The surface this antibody Fv covers on its target, a DUF4390 domain-containing protein, is a set of strands and a short helical turn, with charged and hydrophobic side chains close together. Every binding verdict in this ranked series of variants rests on predicted structures, so poses and outcomes alike are computed, not measured.

Target: MLNVKFADFFPKLPQTFKQSLVTAIAGLSFLAIAYPASAERREVDIRLLANRDEGFTVMMRKAEILARSAAQRTFDREVLVSNVSVKVTAQNPDLDKAAIILQLRVSRRDWASRPDPKIWATYFPMAKRLIGM

Starting binder: VH: QVQLQQSGPRLVRPSQTLSLTCAISGDSITSGHYYWSWIRQSPSRGLEWLGRTFSFLIPINKYAVSVESRITVNPDTSRNQFTLQLNSVTPEDTALYYCAREKFPPDSTVYIDYWGQGTLVTVSS VL: QSALTQPASVSGSPGQSITISCTGTSSNIGSSDSVHWYQQHPDKAPKVLLYEVNKRPSGVSSRFSGSKSGNTASLTISGLQAEDQADYHCQSLDSSYRKVFGGGTKLTVL

Co-folded model of the target and the binder:
Amino acid sequence: MLNVKFADFFPKLPQTFKQSLVTAIAGLSFLAIAYPASAERREVDIRLLANRDEGFTVMMRKAEILARSAAQRTFDREVLVSNVSVKVTAQNPDLDKAAIILQLRVSRRDWASRPDPKIWATYFPMAKRLIGM
Amino acid sequence: QVQLQQSGPRLVRPSQTLSLTCAISGDSITSGHYYWSWIRQSPSRGLEWLGRTFSFLIPINKYAVSVESRITVNPDTSRNQFTLQLNSVTPEDTALYYCAREKFPPDSTVYIDYWGQGTLVTVSS
Amino acid sequence: QSALTQPASVSGSPGQSITISCTGTSSNIGSSDSVHWYQQHPDKAPKVLLYEVNKRPSGVSSRFSGSKSGNTASLTISGLQAEDQADYHCQSLDSSYRKVFGGGTKLTVL
């Protein structure tokens, strides 16, 4: 059984675009809205309890699974999101220590071509020592 | 914005159980980002951390050694609150009791980032 | 008896700098950067001023700074102002990862 759950944060609201209302008054009036080109980035924060009985390798594999699921779900459910950043933090509450063990940062295009966290994620093996495993 | 609202009796007789409740709004007691703790303050001993609950997935509690034989901190996920029970009180347990939120950030140390309003509890006959 | 030792009181004039010390042992302050400072005005709950020795939460003035050397942590307040008059508490972790506080320091602004 995975000892994790999604971050407690609601998804961030879409990035607010500065919209310009341009009205041309030269015999013909119309409303034009200029949208700046921008990419919407979604941040996902996942917490994972350290389990010394299972070991760090198993915990990292759980982190990969959770990050893959979070990235896929975000892109599937939020069509305007062009980039996702999934941060998985391992916690050892007995020692009051926590450390990031995996961060998956990927664009929608790259994820669609290769939906594999091993390609796009940064792994933090020093976290093993930082959280006392 | 988080708010912590304390409630409970202000007078407790010696040998009875002190019981206080802290209701949380604006956040969840099951958040993996926070501990939920009790601290007390008296003129003779200053601030004393009593204990905390961490109720992400399962409750994981830790208590100060000085009270660990008498204290229980109970999370209540359905009401989004947590309670302090301190058994067998004496006049030395007279203090201003705070509930608090402790922030559990990654790659950093845990600190108290929000305090409740405080409840003065007097233990006397 | 407090696990961490602070002076009972300090004083300073507006505009001056003052430092409040917090001395523990090698098993608490000396062994980690889990050192935090809380400010408490009269009749109010404490609020975090600094965490992890010298980090400031959003909204805390850069006049407040912190340092640690050996078993002693220090809070420095520069450009002292009347609203800085308050009690100041240091906090650390002991060797069993339980929180411990200093006895508190009353700062008087003359």
């Amino acid at each position: 059984m995975l000892n994790v759950k999604f971050a407690d944060f609601f998804p961030k609201l879409p990035q607010t675009f500065k919209q310009s209302l341009v009205t041309a008054i030269a015999g013909l009036s119309f409303l034009a809205i200029a949208y700046p080109a921008s990419a919407e980035r979604r941040e996902v924060d996942i917490r994972l309890l350290a389990n010394r009985d299972e070991g760090f390798t198993v915990m990292m594999r759980k982190a990969e699974i959770l990050a893959r699921s979070a990235a896929q779900r975000t892109f599937d459910r939020e069509v305007l999101v062009s980039n996702v950043s999934v941060k998985v933090t391992a916690q050892n509450p007995d020692l009051d220590k926590a450390a990031i063990i995996l961060q998956l940062r990927v664009s929608r295009r790259d994820w669609a071509s290769r939906p594999d966290p091993k390609i796009w994620a940064t792994y933090f093996p020093m976290a093993k020592r930082l959280i006392g495993m | 914005q988080v708010q912590l609202q304390q409630s409970g009796p202000r007078l407790v007789r010696p040998s009875q159980t002190l019981s206080l409740t802290c209701a949380i709004s604006g956040d969840s007691i099951t958040s993996g980002h926070y501990y939920w703790s009790w601290i007390r303050q008296s003129p003779s001993r200053g601030l004393e951390w009593l204990g905390r609950t961490f109720s992400f997935l399962i409750p994981i509690n830790k208590y100060a050694v000085s009270v660990e034989s008498r204290i229980t901190v109970n999370p209540d996920t359905s009401r989004n609150q947590f309670t302090l029970q301190l058994n067998s009180v004496t006049p030395e347990d007279t203090a201003l009791y705070y509930c608090a939120r402790e922030k559990f950030p990654p790659d950093s140390t845990v600190y108290i980032d929000y305090w409740g309003q405080g409840t003065l509890v007097t233990v006397s006959s | 008896q407090s696990a961490l030792t602070q002076p009972a009181s300090v004083s300073g004039s507006p505009g001056q700098s003052i430092t409040i010390s917090c001395t523990g042992t090698s098993s608490n302050i000396g062994s980690s950067d889990s050192v935090h400072w809380y400010q408490q005005h009269p009749d109010k709950a404490p609020k975090v001023l600094l965490y992890e020795v010298n980090k400031r939460p959003s909204g805390v003035s850069s006049r407040f700074s912190g340092s640690k050397s050996g078993n002693t942590a220090s809070l420095t307040i520069s450009g002292l102002q009347a609203e800085d008059q308050a009690d100041y508490h240091c906090q650390s972790l002991d060797s069993s990862y339980r929180k411990v506080f200093g006895g508190g320091t009353k700062l008087t602004v003359l």

Numbering runs sequentially along each chain, not by an antibody scheme. Binder residues are marked heavy or light; the others belong to the target. Each mutant is made from and compared with the parent sequence, the best design so far.

## Mutant 1

As far as predicted binding goes, changing heavy serine 31 to aspartate, leucine 57 to valine and proline 105 to threonine is detrimental. In the parent, heavy Leu57 rests against Leu49, heavy Pro105 grazes Arg47 and Ala98, and heavy Ser31 has no stable partner. The mutant has no reliable pose, so lost packing or a floppier CDR-H3 is only a guess.

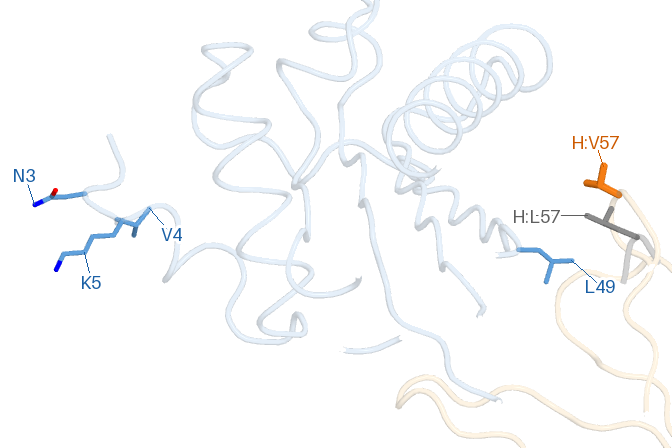
Heavy leucine 57 to valine near Leu49, with the old side chain gray, the new one orange and target residues blue. Only one of the repeated predictions is pictured each time, with dashes for its possible hydrogen bonds; a bond that most other predictions lack is treated as absent in the text.

## Mutant 2

With heavy threonine 109 to serine, the modelled hold on the target tightens, and this becomes the parent sequence. Neither side chain touches the target consistently, so the benefit is presumably indirect. Elsewhere, heavy Ile60 gains Leu49, heavy Lys62 gains packing against Asp94 and heavy Pro106 gains Ala99, while heavy Phe54 leaves Leu49.

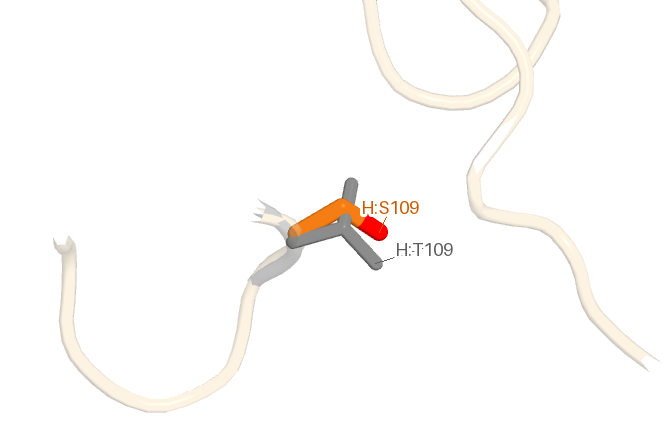
Heavy threonine 109 to serine, the old binder overlaid on the new pose, with no target residue near enough to draw.

## Mutant 3

The expected effect on affinity of heavy leucine 57 to threonine plus aspartate 107 to tyrosine is beneficial, and both carry forward. In CDR-H3, heavy Tyr107 keeps the main-chain pairing with Ala98, extends its packing from Ala99 to Ile100 and Leu130, and hydrogen-bonds to the Ile100 backbone. A ring plausibly suits this hydrophobic patch better than a carboxylate. Heavy residue 57 only brushes Leu49 either way, though neither substitution is tested alone.

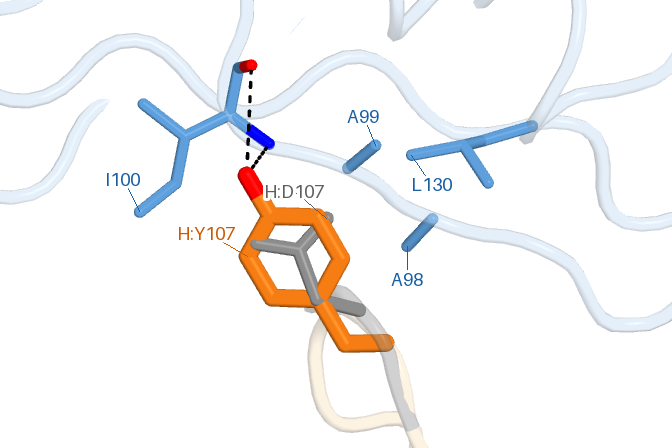
Heavy aspartate 107 to tyrosine beside Ala98, Ala99, Ile100 and Leu130.

## Mutant 4

For predicted binding, heavy phenylalanine 56 to histidine with proline 105 to phenylalanine is strongly detrimental. The parent lays heavy Phe56, in CDR-H2, against Arg47, while heavy Pro105 just reaches Ala98. No dependable pose emerges. Histidine may partner arginine less well, or the bulky replacement for proline may distort CDR-H3.

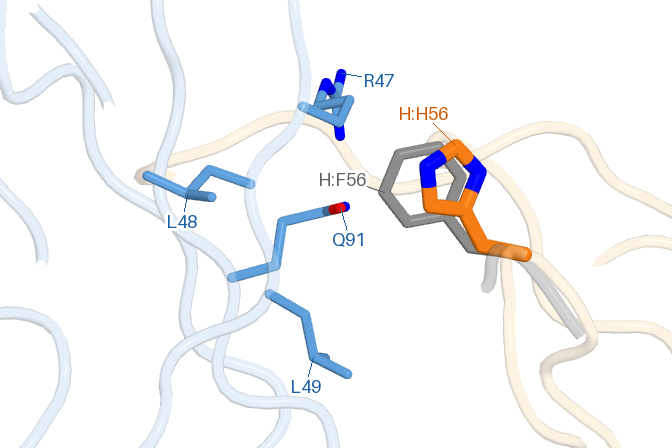
Heavy phenylalanine 56 to histidine, overlaid on the parent's pose, near Arg47, Leu49 and Gln91.

## Mutant 5

With heavy tyrosine 35 to serine, phenylalanine 104 to valine and valine 110 to lysine, the computed hold loosens sharply. In the parent, heavy Tyr35 in CDR-H1 packs against and hydrogen-bonds to Pro93 and Asp96. Heavy Phe104 spans Gln91, Pro93 and Asp96 through Ala98, and heavy Val110 touches Asp96. The mutant cannot be placed with confidence; shrinking two central rings may hollow out the interface.

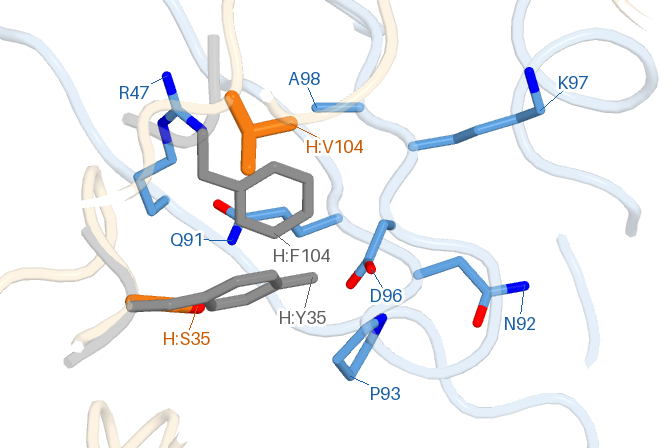
Heavy phenylalanine 104 to valine and tyrosine 35 to serine around Gln91, Pro93 and Asp96.

## Mutant 6

The predicted effect on affinity of heavy tyrosine 35 to isoleucine plus phenylalanine 104 to valine is strongly detrimental. The pose is again unresolved, this time without the lysine. Short, branched side chains probably cannot replace the rings' reach toward Pro93 and Asp96, and they offer no hydrogen bonds in exchange.

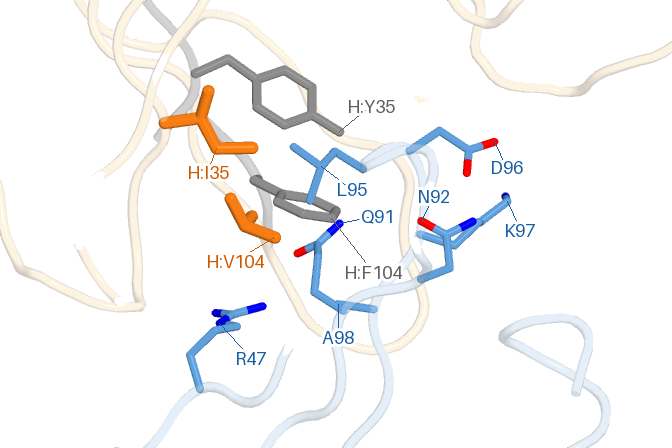
Heavy phenylalanine 104 to valine and tyrosine 35 to isoleucine around Gln91, Asp96 and Lys97.

## Mutant 7

As for modelled binding, heavy tyrosine 35 to arginine with phenylalanine 56 to glutamate is highly detrimental. The new charges look complementary to Asp96 and Arg47, which the old rings contact, yet no credible pose results. Charge matching apparently does not make up for lost shape at one or both sites.

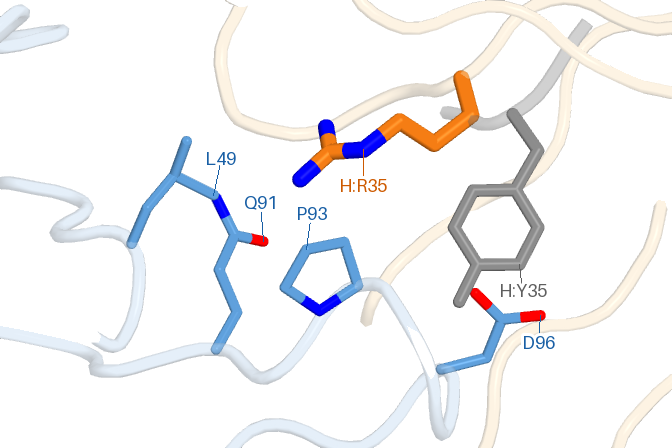
Heavy tyrosine 35 to arginine near Gln91, Pro93 and Asp96.

## Mutant 8

With heavy glycine 32 to histidine, tyrosine 35 to leucine and tyrosine 107 to leucine, the predicted grip weakens greatly. The parent's heavy Gly32 bonds through its backbone to Arg47 and Gln91, and the tyrosines cover the helical turn and the Ile100 patch. With three contact points altered and no trustworthy pose, the blame cannot be divided.

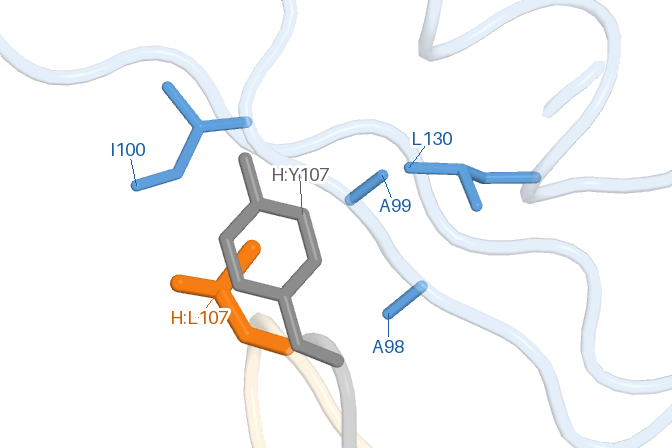
Heavy tyrosine 107 to leucine beside Ala99, Ile100 and Leu130.

## Mutant 9

The computed effect on affinity of heavy glycine 32 to tryptophan plus phenylalanine 54 to leucine is severely detrimental. Heavy Leu54 still meets Pro93. Heavy Trp32 lies against Asp45, Ile46 and Arg47 and keeps the bond to Gln91, but its backbone bond to Arg47 goes, and heavy His33 and Phe56 both lose that arginine. The indole may be gaining contacts at its neighbours' expense.

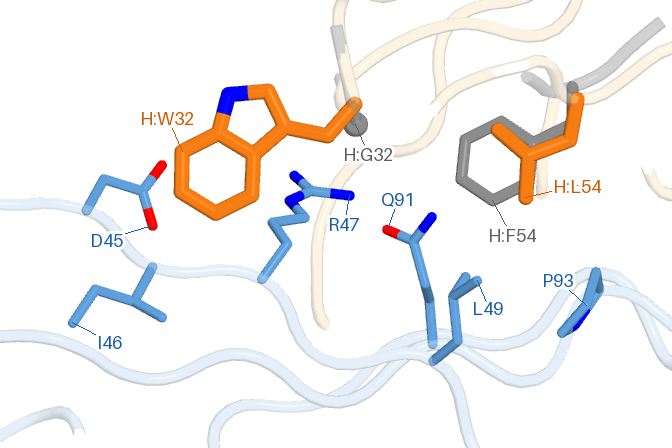
Heavy glycine 32 to tryptophan and phenylalanine 54 to leucine with Asp45, Arg47 and Pro93.

## Mutant 10

In terms of expected binding, heavy phenylalanine 56 to tyrosine with tyrosine 107 to aspartate is strongly detrimental. Heavy Tyr56 stays on Arg47 and adds a bond to its backbone. Heavy Asp107 retains Ala98 and Ala99 but gives up Ile100 and Leu130, which makes uncovering that patch the likelier cause.

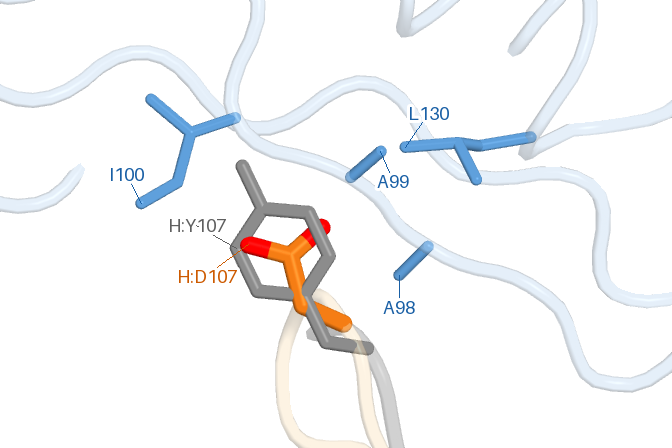
Heavy tyrosine 107 to aspartate beside Ala98, Ala99, Ile100 and Leu130.

## Mutant 11

With heavy phenylalanine 54 to serine, light leucine 93 to phenylalanine and light lysine 99 to aspartate, the modelled hold loosens drastically. In the parent, heavy Phe54 covers Pro93, light Leu93 skims Asp96 and light Lys99 forms a salt bridge with it. The mutant's placement is uncertain, but putting an acid opposite Asp96 and uncovering Pro93 are both plausible costs.

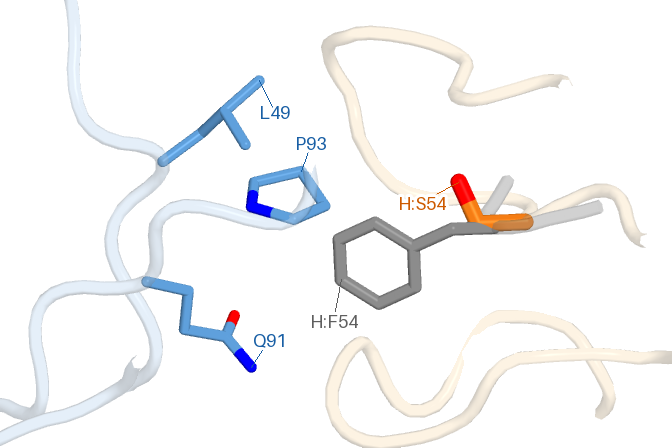
Heavy phenylalanine 54 to serine, overlaid on the parent's pose, near Leu49, Gln91 and Pro93.

## Mutant 12

The predicted effect on affinity of heavy proline 106 to methionine plus light tyrosine 97 to leucine is detrimental. Light Leu97 keeps the contact with Leu95, and heavy Met106 reaches Lys87, Thr89, Ala98 and Ile100, where proline makes only glancing contacts. However, heavy Gly32 loses its bond to Arg47, and heavy His33 and Tyr35 stop packing against Asp45 and Asp96, respectively. The local gain may come at the price of unseating CDR-H1.

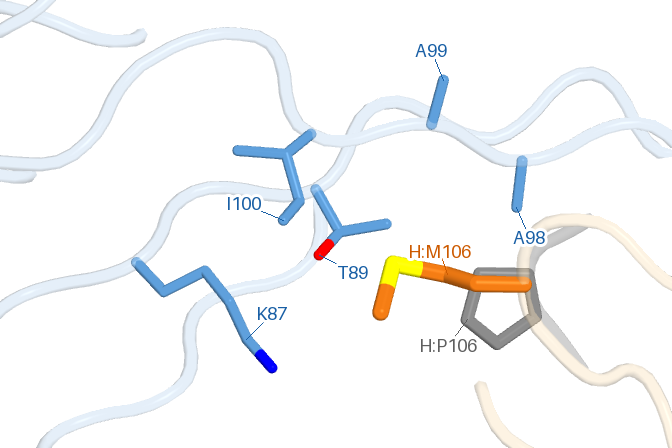
Heavy proline 106 to methionine, the old binder overlaid on the new pose, near Lys87, Thr89 and Ile100.

## Mutant 13

As far as computed binding goes, changing heavy phenylalanine 104 to glutamine, serine 108 to threonine and valine 110 to serine is strongly beneficial, and all three enter the parent sequence. Heavy Gln104 keeps the backbone bond to Arg47 and the packing against Lys97 and Ala98, trading the ring's other contacts for a hydrogen bond to the Asp96 backbone. Heavy Ser110 bonds to Asp96 through both backbone and side chain, where valine only packs. Heavy Thr108 remains marginal.

Heavy Tyr35 shifts its hydrogen bonding to Gln91, heavy Pro106 gains Ile100, light Leu93 settles against Asp96, and heavy Gly32 loses Arg47. Polar partners probably suit the enclosed Asp96 better than hydrophobic ones, though no single substitution can take the credit.

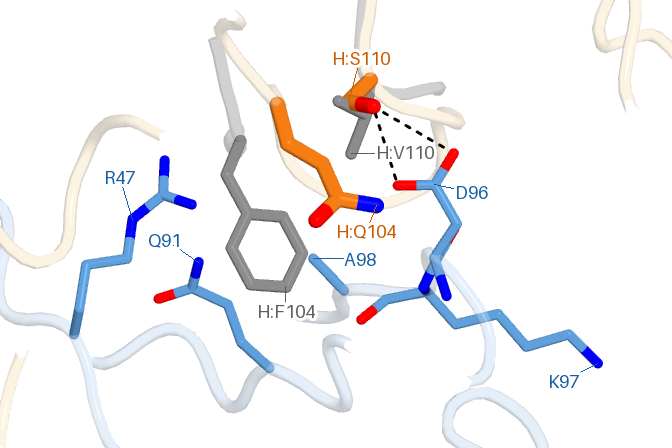
Heavy phenylalanine 104 to glutamine and valine 110 to serine, the old binder overlaid on the new pose, around Asp96, Lys97 and Ala98.

## Mutant 14

With heavy arginine 52 to lysine and threonine 57 to valine, the predicted hold is essentially unchanged, so the parent stays. Heavy Lys52 keeps the bond to the Pro93 backbone but drops the Asp96 salt bridge, and heavy residue 57 still only grazes Leu49. New contacts may compensate: heavy Ile58 with Leu49, heavy Lys62 with Asp94, and another bond from heavy Gln104 to Asp96.

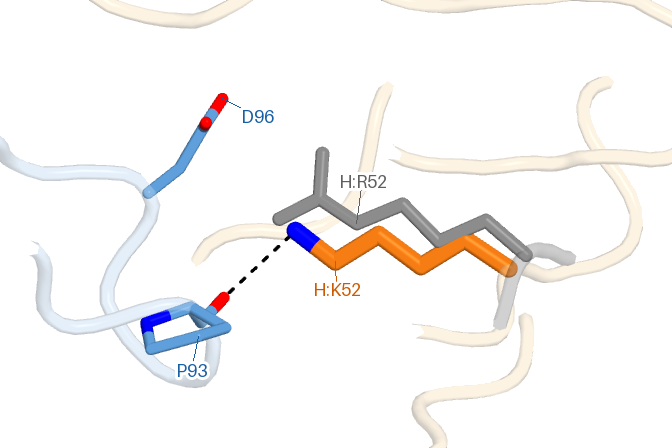
Heavy arginine 52 to lysine beside Pro93 and Asp96.

## Mutant 15

From heavy phenylalanine 56 to tyrosine, no real effect on affinity is expected, and the parent is kept. The ring stays against Arg47 and adds a bond to its backbone, while heavy Ile58 gains Leu49, all without evident benefit. Although the background differs, this supports blaming heavy Asp107 in mutant 10.

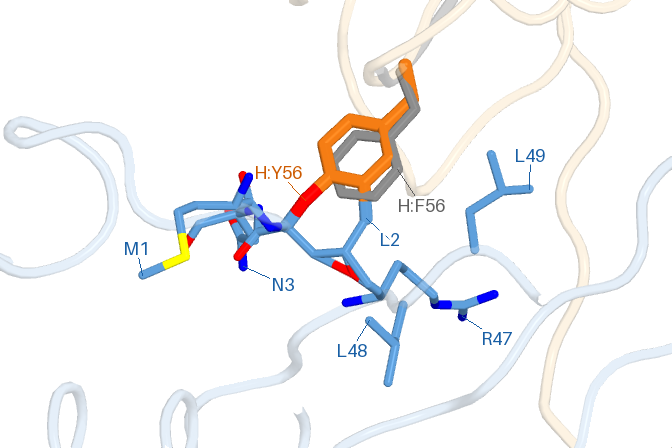
Heavy phenylalanine 56 to tyrosine near Arg47, Leu48 and Leu49.

## What the predictions favor

The best design is mutant 13, predicted to bind far better than the start. It carries heavy Thr57, Gln104, Tyr107, Thr108, Ser109 and Ser110.

Final binder: VH: QVQLQQSGPRLVRPSQTLSLTCAISGDSITSGHYYWSWIRQSPSRGLEWLGRTFSFTIPINKYAVSVESRITVNPDTSRNQFTLQLNSVTPEDTALYYCAREKQPPYTSSYIDYWGQGTLVTVSS VL: QSALTQPASVSGSPGQSITISCTGTSSNIGSSDSVHWYQQHPDKAPKVLLYEVNKRPSGVSSRFSGSKSGNTASLTISGLQAEDQADYHCQSLDSSYRKVFGGGTKLTVL

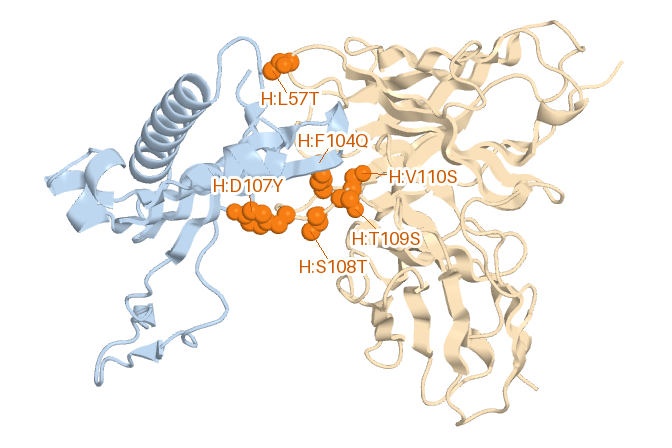
The final complex, with the target pale blue, the binder pale orange and side chains that differ from the start as orange spheres.

The predictions favor surrounding Asp96 with hydrogen-bond donors and positive charge, here heavy Gln104, Ser110 and Arg52 plus light Lys99, although the heavy Arg52 salt bridge appears dispensable. They favor tyrosine at heavy 107, pairing its backbone with Ala98 while covering Ile100 and Leu130. They also favor keeping the rings at heavy 35 and 54 against Pro93, and phenylalanine or tyrosine at heavy 56 against Arg47, with heavy Gly32 and His33 left in place.

The changes to avoid, all inferred from combined substitutions, are bulk at heavy 32, replacing heavy Tyr35 or the prolines at heavy 105 and 106, valine at heavy 104, and aspartate at heavy 107 or light 99. Extra contacts at one position seem to count for little when they cost the surrounding residues theirs.